Engineer: The target is an Smr domain-containing protein from Bacillota, with this sequence: MTEYRHGSVVELDIHGETRESAMHLLTHWLSHTPADVQEVRVIHGCHGGTVLRDMVRRQLKHPRIASKLITLNPGETRLILKKG

The starting design is a 94-residue minibinder: NEGENEQFEPFKDVLETREGEEIFDAVVAIARRKGLTRDSDIIRVLNYAGRLLKKHASSVADKIRLFRRMARALDEEGATSAEAMRRVVERVAQ

Predicted structure:
């Protein structure tokens, strides 16, 4: 999993991870993320299947997540984090 | 609250379904193929379609059915601008 931060937005690239590995990595990251991070852009792709996208959008649960938003890019999902 | 800042809010219930996501992605692809190169134009068409779904359909299933009809019409007809596409989806919704 590759991490890049710009301001209060963090990009997490999970391409090439298994569903189980990606869910563990994201859950752990969300549990340890700084309070000043407001948004996570998860780059999961959509080529060759939707396993990672479905995991992020439908299966991933975490108390820091306020909402999940899609964009015009089908290979990404925005996680809006709770303030704090 | 955080819900007040959500992009595509009129689609929230539709986008919780796989079918709704597929139609949404198809409309984006159709719009780009038809020549909408600015994301702001595609967003305007989608948000207008979403408001029409909310106005003219009461269940998620009915919204998906109507959204699929909108996507089909956009694909088959010659609209090539955001304004023209908005008129297509409006006509389909009525």
């Amino acid at each position: 999993m590759t991490e890049y931060r710009h301001g209060s937005v963090v990009e997490l690239d999970i391409h090439g991870e298994t569903r189980e590995s990606a869910m563990h990595l994201l859950t752990h990251w969300l549990s340890h993320t700084p309070a000043d991070v407001q948004e996570v852009r998860v780059i999961h792709g959509c080529h060759g299947g939707t396993v990672l996208r479905d995991m992020v959008r439908r299966q991933l649960k975490h108390p820091r997540i306020a909402s999940k938003l899609i964009t015009l890019n089908p290979g990404e999902t925005r996680l809006i984090l709770k303030k704090g | 609250n955080e819900g007040e800042n959500e992009q595509f809010e009129p689609f929230k219930d539709v986008l919780e379904t796989r079918e709704g996501e597929e139609i949404f992605d198809a409309v984006v692809a159709i719009a780009r193929r038809k020549g909408l190169t600015r994301d702001s134009d595609i967003i305007r068409v989608l948000n207008y379609a979403g408001r029409l779904l909310k106005k003219h359909a009461s269940s998620v299933a009915d919204k998906i059915r109507l959204f699929r009809r909108m996507a089909r019409a956009l694909d088959e007809e010659g609209a090539t601008s955001a304004e023209a596409m908005r008129r297509v989806v409006e006509r389909v919704a009525q």

Where do they meet?

Analyst: The target offers a polar helical patch, made of T50, R53, D54, R57 and R58, and a largely hydrophobic loop from I70 to P74, with L69 and R78 on strands. The binder's R18, E21 and D25 form salt bridges with the patch, while its F8, L15, F24, V28, D39, I42 and I43 gather around target I70 and L72. Every structure here, and every verdict on binding, is computed rather than measured.

Engineer: With the starting design as the current lead, tell me whether the binder mutant R18E, D39E, I43K gains or loses affinity.

Analyst: It loses predicted affinity, and no reliable pose emerges. Binder R18 pairs with target D54, and D39 and I43 rest against target L72. An acid facing an acid could repel, and lysine is a poor partner for leucine, but the mutations can't be judged separately.

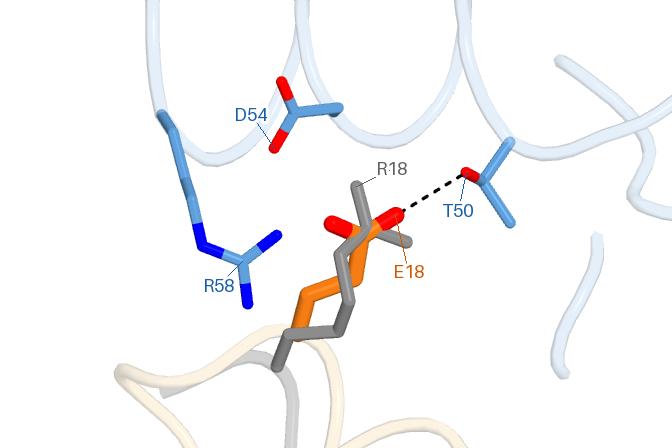
R18E beside target T50, D54 and R58, with the old side chain gray, the new one orange and target residues blue. These views use one predicted model apiece and draw its polar contacts as dashes; only those that persist from model to model count as bonds in the text.

Engineer: How would you describe the impact of T17A, V28L and D39L?

Analyst: Negative, by prediction. In the lead, the backbone of binder T17 hydrogen-bonds to target R58, while V28 and D39 touch target L72. Leucines might seem natural company for L72, but the mutant can't be placed with confidence, so the cause stays open.

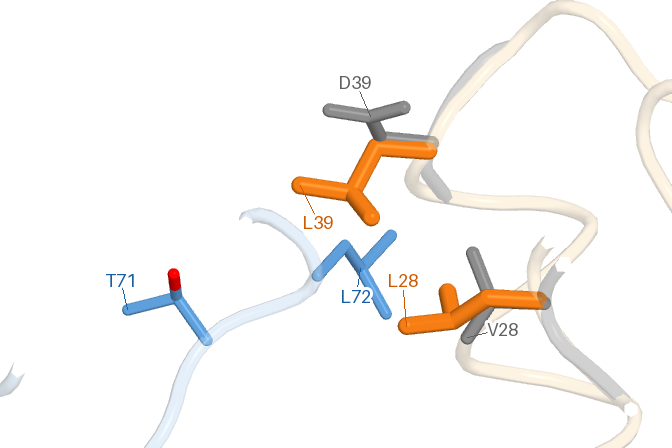
D39L and V28L near target T71 and L72, with the mutant laid onto the lead's pose.

Engineer: Are L15F, E16K and R32I good or bad news for binding?

Analyst: Bad news, as modelled, with no dependable pose. Binder L15 ordinarily sits against target I70, the E16 backbone bonds to target R58, and R32 only grazes target L72. Phenylalanine may crowd I70, though this mutant doesn't isolate that.

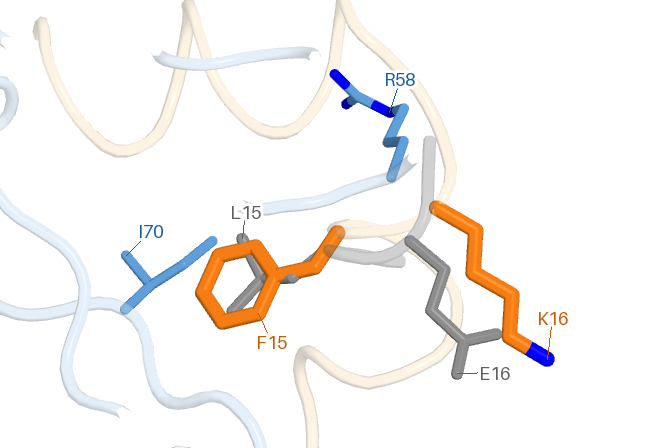
L15F and E16K with target R58 and I70.

Engineer: Do F8I, T17D and V28M impair or improve binding?

Analyst: Predicted binding is impaired. The mutations affect binder F8, which spans target I70 and L72, along with T17 at target R58 and V28 at L72. Losing the broad aromatic ring could matter, but the new arrangement is too uncertain to tell.

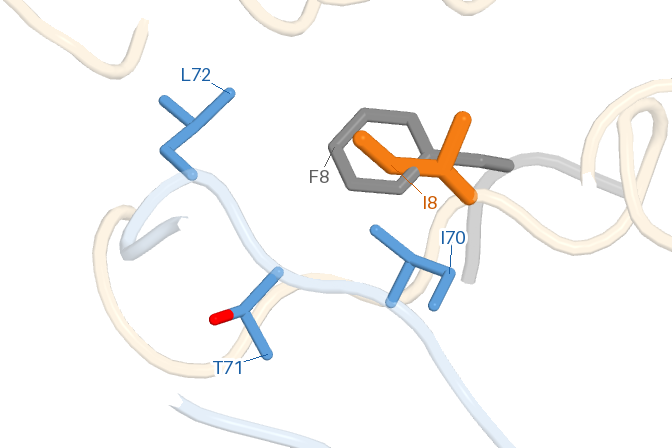
F8I with target I70, T71 and L72.

Engineer: Does the F8I, L15R, L46P mutant gain or lose affinity?

Analyst: It is expected to lose affinity, and has no settled pose. Binder F8 and L15 both cover target I70, where a charged arginine is an unlikely substitute. Binder L46 hardly reaches target L72, but it lies in helix 4, which proline could distort.

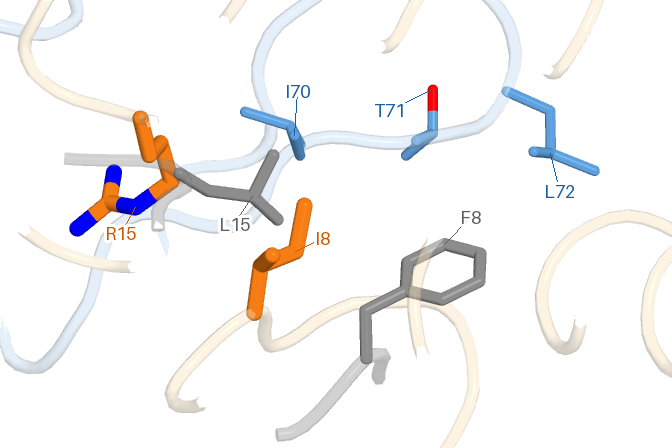
L15R and F8I with target I70, T71 and L72.

Engineer: What is the impact of E2W, E21T and R32M?

Analyst: Negative in the prediction, which leaves the binder's placement unresolved. In the lead, E2 has no lasting target contact and R32 only a marginal one, whereas E21 forms salt bridges with target R57 and R58. That makes E21T the natural suspect, though an unproven one.

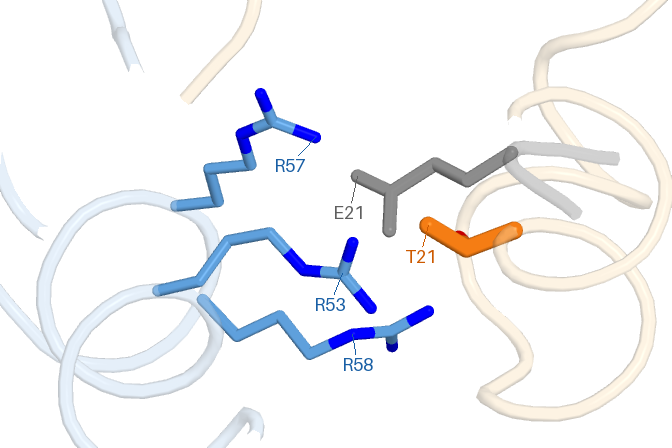
E21T with target R53, R57 and R58.

Engineer: What's the news for E16Q, R18Y and V28W?

Analyst: Bad, for computed binding. Tyrosine can't reproduce the salt bridge from binder R18 to target D54, and tryptophan adds considerable bulk beside target L72. Binder E16 holds target R58 through its backbone, which glutamine could also do. Without a trustworthy pose, these remain chemical guesses.

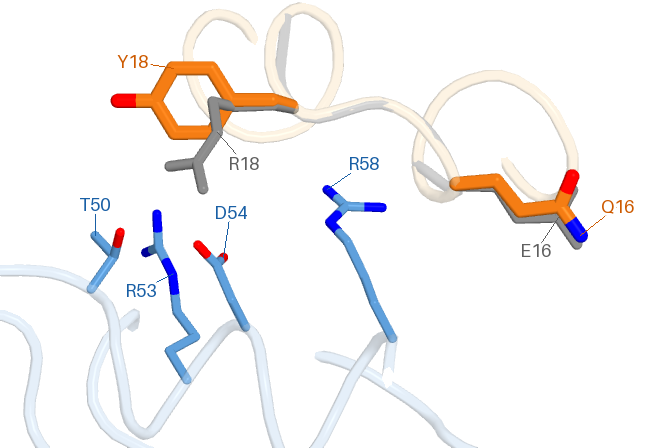
R18Y and E16Q near target T50, R53, D54 and R58, overlaid on the lead's pose.

Engineer: Do T17R, R18K and D25F impair or improve binding?

Analyst: They improve predicted binding, and this mutant becomes the current lead. On binder helix 3, D25 gives up its salt bridge to target R53, and F25 lies against R53, I70 and P74. Binder K18 keeps the bridge to target D54, presses against it, and adds a hydrogen bond to target T50. In the preceding binder loop, R17 only brushes target R58, without the old backbone bond. The ring plausibly suits the nonpolar surface there, but no mutation can take sole credit.

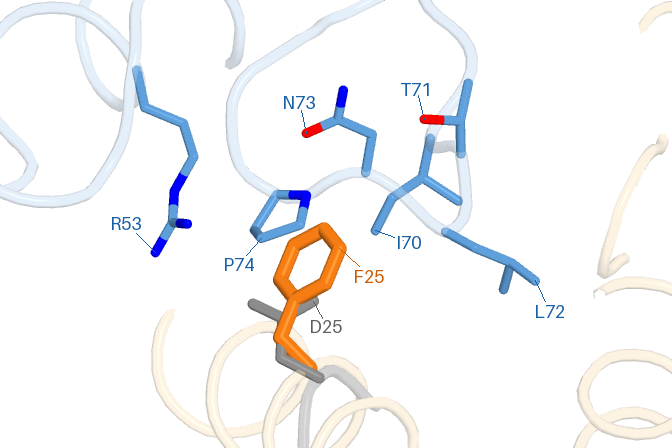
D25F with target R53 and the loop from I70 to P74.

Engineer: Tell me whether K18D, made on that lead, gains or loses affinity.

Analyst: It loses modelled affinity. Binder D18 finds a salt bridge with target R58, but drops the bond to T50 and puts negative charge beside D54. Binder F25 also slips off target R53. The new bridge apparently doesn't repay those losses.

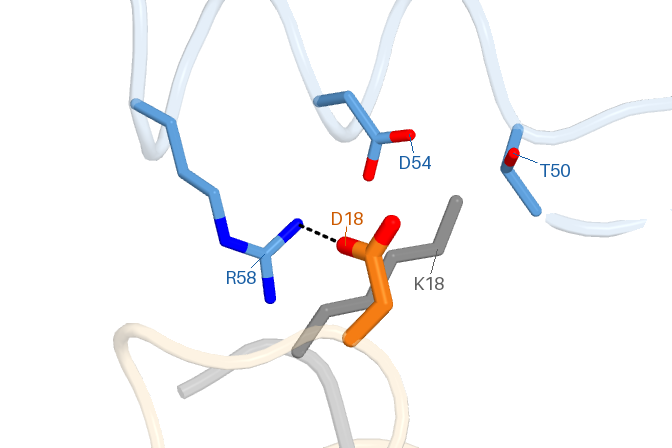
K18D with target T50, D54 and R58.

Engineer: How would you describe the impact of K18P?

Analyst: Negative, as computed. Binder P18 makes no stable contact, so the links to target T50 and D54 vanish, and binder F25 again leaves target R53. Since proline brings no repelling charge, this suggests that lysine's own interactions are useful.

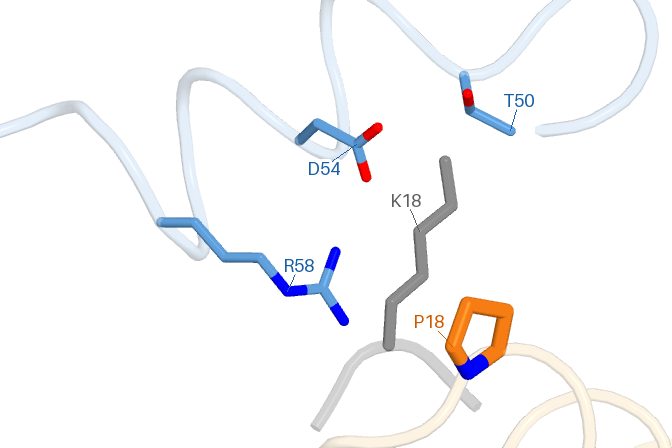
K18P with target T50, D54 and R58.

Engineer: Is L15V good or bad news for binding?

Analyst: Very good news: the predicted gain is large, and V15 joins the current lead. On binder helix 2, valine keeps leucine's contact with target I70, though a backbone hydrogen bond to target R58 goes. Elsewhere, binder F8 gains contact with target L72, and binder K18 settles against target R58 despite their like charges. The smaller side chain may let the surrounding interface seat better.

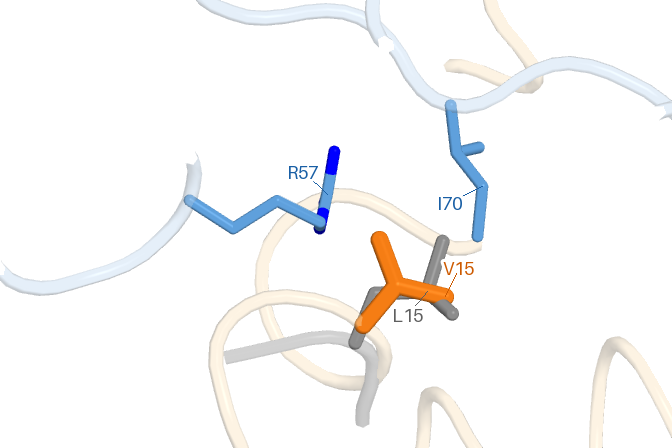
L15V with target R57 and I70.

Engineer: Does F25M help or harm binding?

Analyst: It harms predicted binding. In the current lead, F25 reaches target R53, I70, N73 and P74. Methionine retains I70 and P74 but loses R53 and N73. Hydrophobicity alone seems insufficient here, and a broad, rigid ring probably spans the target's helix and loop better.

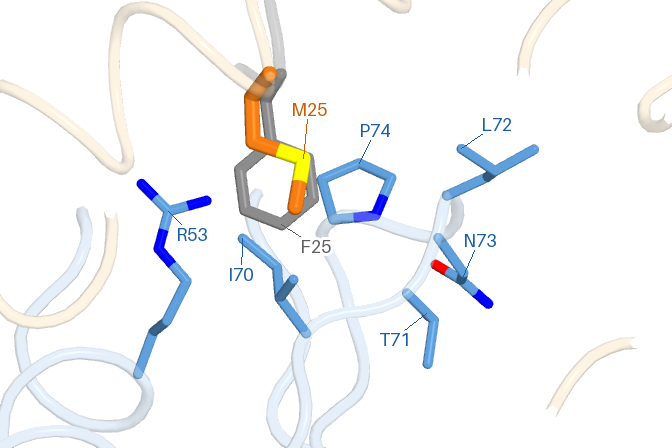
F25M with target R53 and the loop from I70 to P74.

Engineer: With V15 in place, does K18P gain or lose affinity?

Analyst: It loses a great deal of predicted affinity. Binder P18 touches target R58, and the backbones of binder V15 and E16 gain hydrogen bonds to that arginine. Yet the links to target T50 and D54 are gone, and extra bonding to R58 again appears a poor substitute.

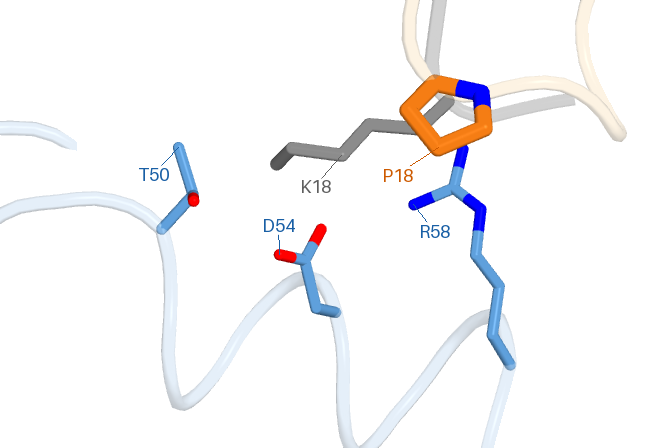
K18P in the V15 design, with target T50, D54 and R58.

Engineer: What impact does E21Q have?

Analyst: A strongly negative one, by prediction, leaving no credible pose. In the lead, E21 on helix 3 forms salt bridges with target R53, R57 and R58. Glutamine is nearly the same size but neutral, so the charge is probably what matters, even with the target's acidic D54 nearby.

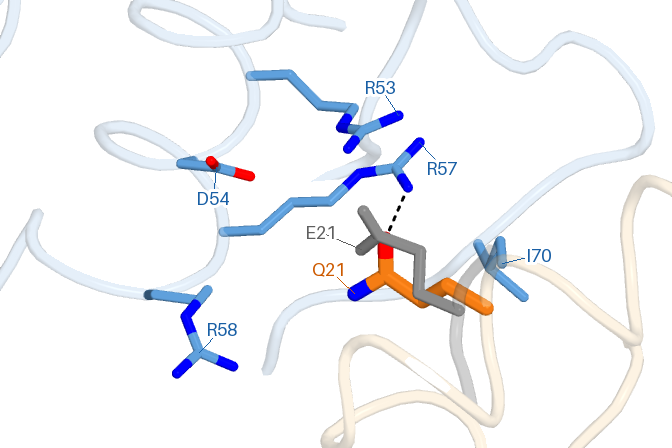
E21Q with target R53, D54, R57, R58 and I70.

Engineer: What's the news for V28W alone?

Analyst: Very bad, for modelled binding. Binder V28 only skims target L72, which might suggest room to grow, but the tryptophan mutant can't be reliably positioned. A light contact may still mark a space too tight for a large ring.

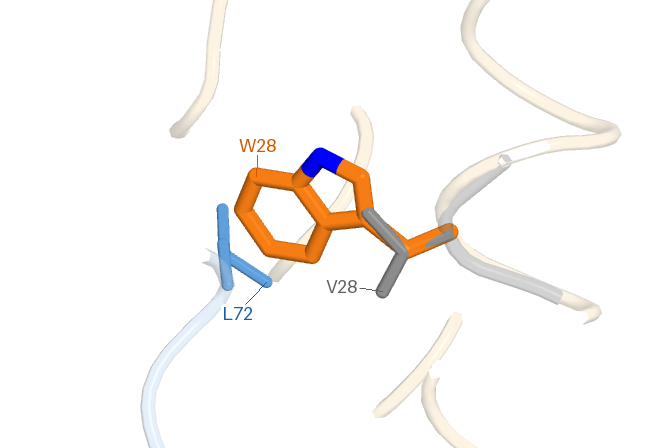
V28W beside target L72, overlaid on the lead's pose.

Engineer: Do F24G, V28F and R32L impair or improve binding?

Analyst: Predicted binding is severely impaired, with no clear pose. Binder F24 covers target I70, while V28 and R32 sit at the edge of target L72. Glycine removes that cover and may weaken helix 3, and F28 may crowd the target loop. Their shares can't be separated.

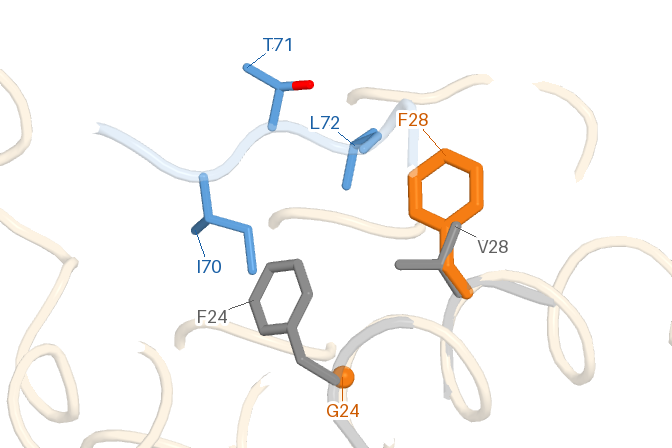
V28F and F24G near target I70, T71 and L72, overlaid on the lead's pose.

Engineer: Tell me whether V15I gains or loses affinity.

Analyst: Computed affinity falls sharply. Binder I15 still meets target I70, and binder N5 even gains contact with target L69. The like-charge approaches of binder K18 to target R58 and binder E21 to target D54 disappear too. These contacts don't explain the loss, though valine's advantage over both leucine and isoleucine suggests a size limit.

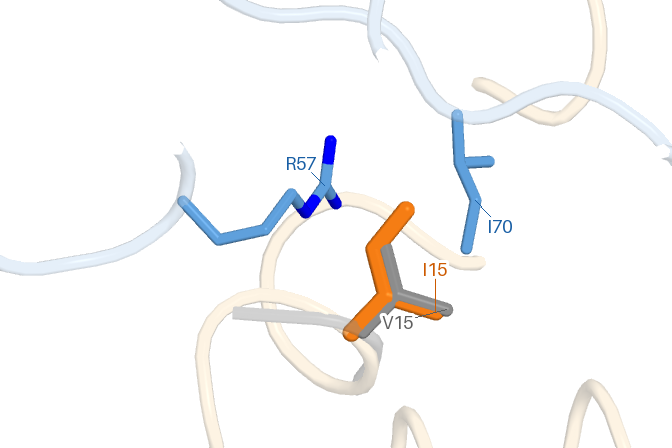
V15I with target R57 and I70.

Engineer: How would you describe the impact of E6L, V15L and K18E?

Analyst: Strongly negative in the prediction, and the pose is uncertain. Binder E6 scarcely meets target I70. V15L restores the less favored leucine beside I70, and K18E puts an acid where lysine pairs with target D54. Those two fit the earlier single mutants, while the effect of E6L is unknown.

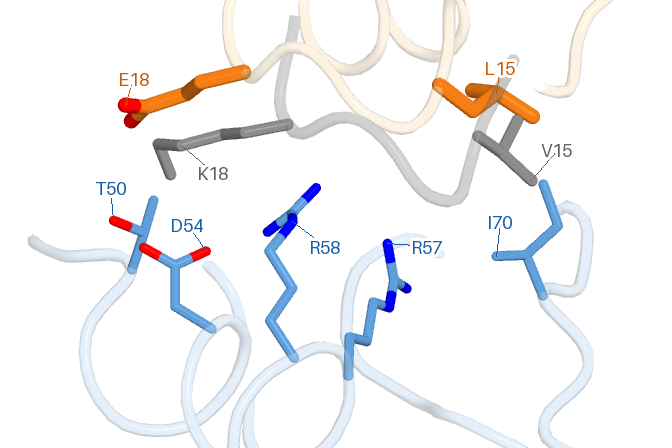
K18E and V15L with target T50, D54, R57, R58 and I70.

Engineer: Which design is best overall?

Analyst: The one carrying L15V, T17R, R18K and D25F. It is predicted to bind far better than the start, with a confidently modelled interface: NEGENEQFEPFKDVVERKEGEEIFFAVVAIARRKGLTRDSDIIRVLNYAGRLLKKHASSVADKIRLFRRMARALDEEGATSAEAMRRVVERVAQ

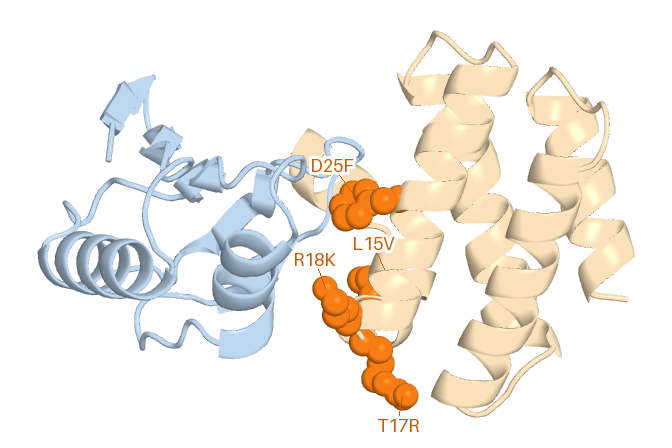
The final complex, with the target pale blue, the binder pale orange and the side chains changed from the start as orange spheres.

Engineer: So what does this target want from a binder?

Analyst: At the helical patch, the predictions favor matched charges: binder E21 facing target R53, R57 and R58, and binder K18 reaching target T50 and D54. Toward the loop, they favor hydrophobic side chains of particular sizes: an aromatic F25 spanning target R53, I70, N73 and P74, and a compact V15 against target I70. Binder F8 and F24 also cover I70, binder F8, D39, I42 and I43 surround target L72, and binder Q7 meets target L69, though none of these is tested alone.

The predictions disfavor neutralizing binder position 21, putting an acid or proline at 18, trading the ring at 25 for methionine, enlarging the valine at 15, or placing a bulky ring at 28.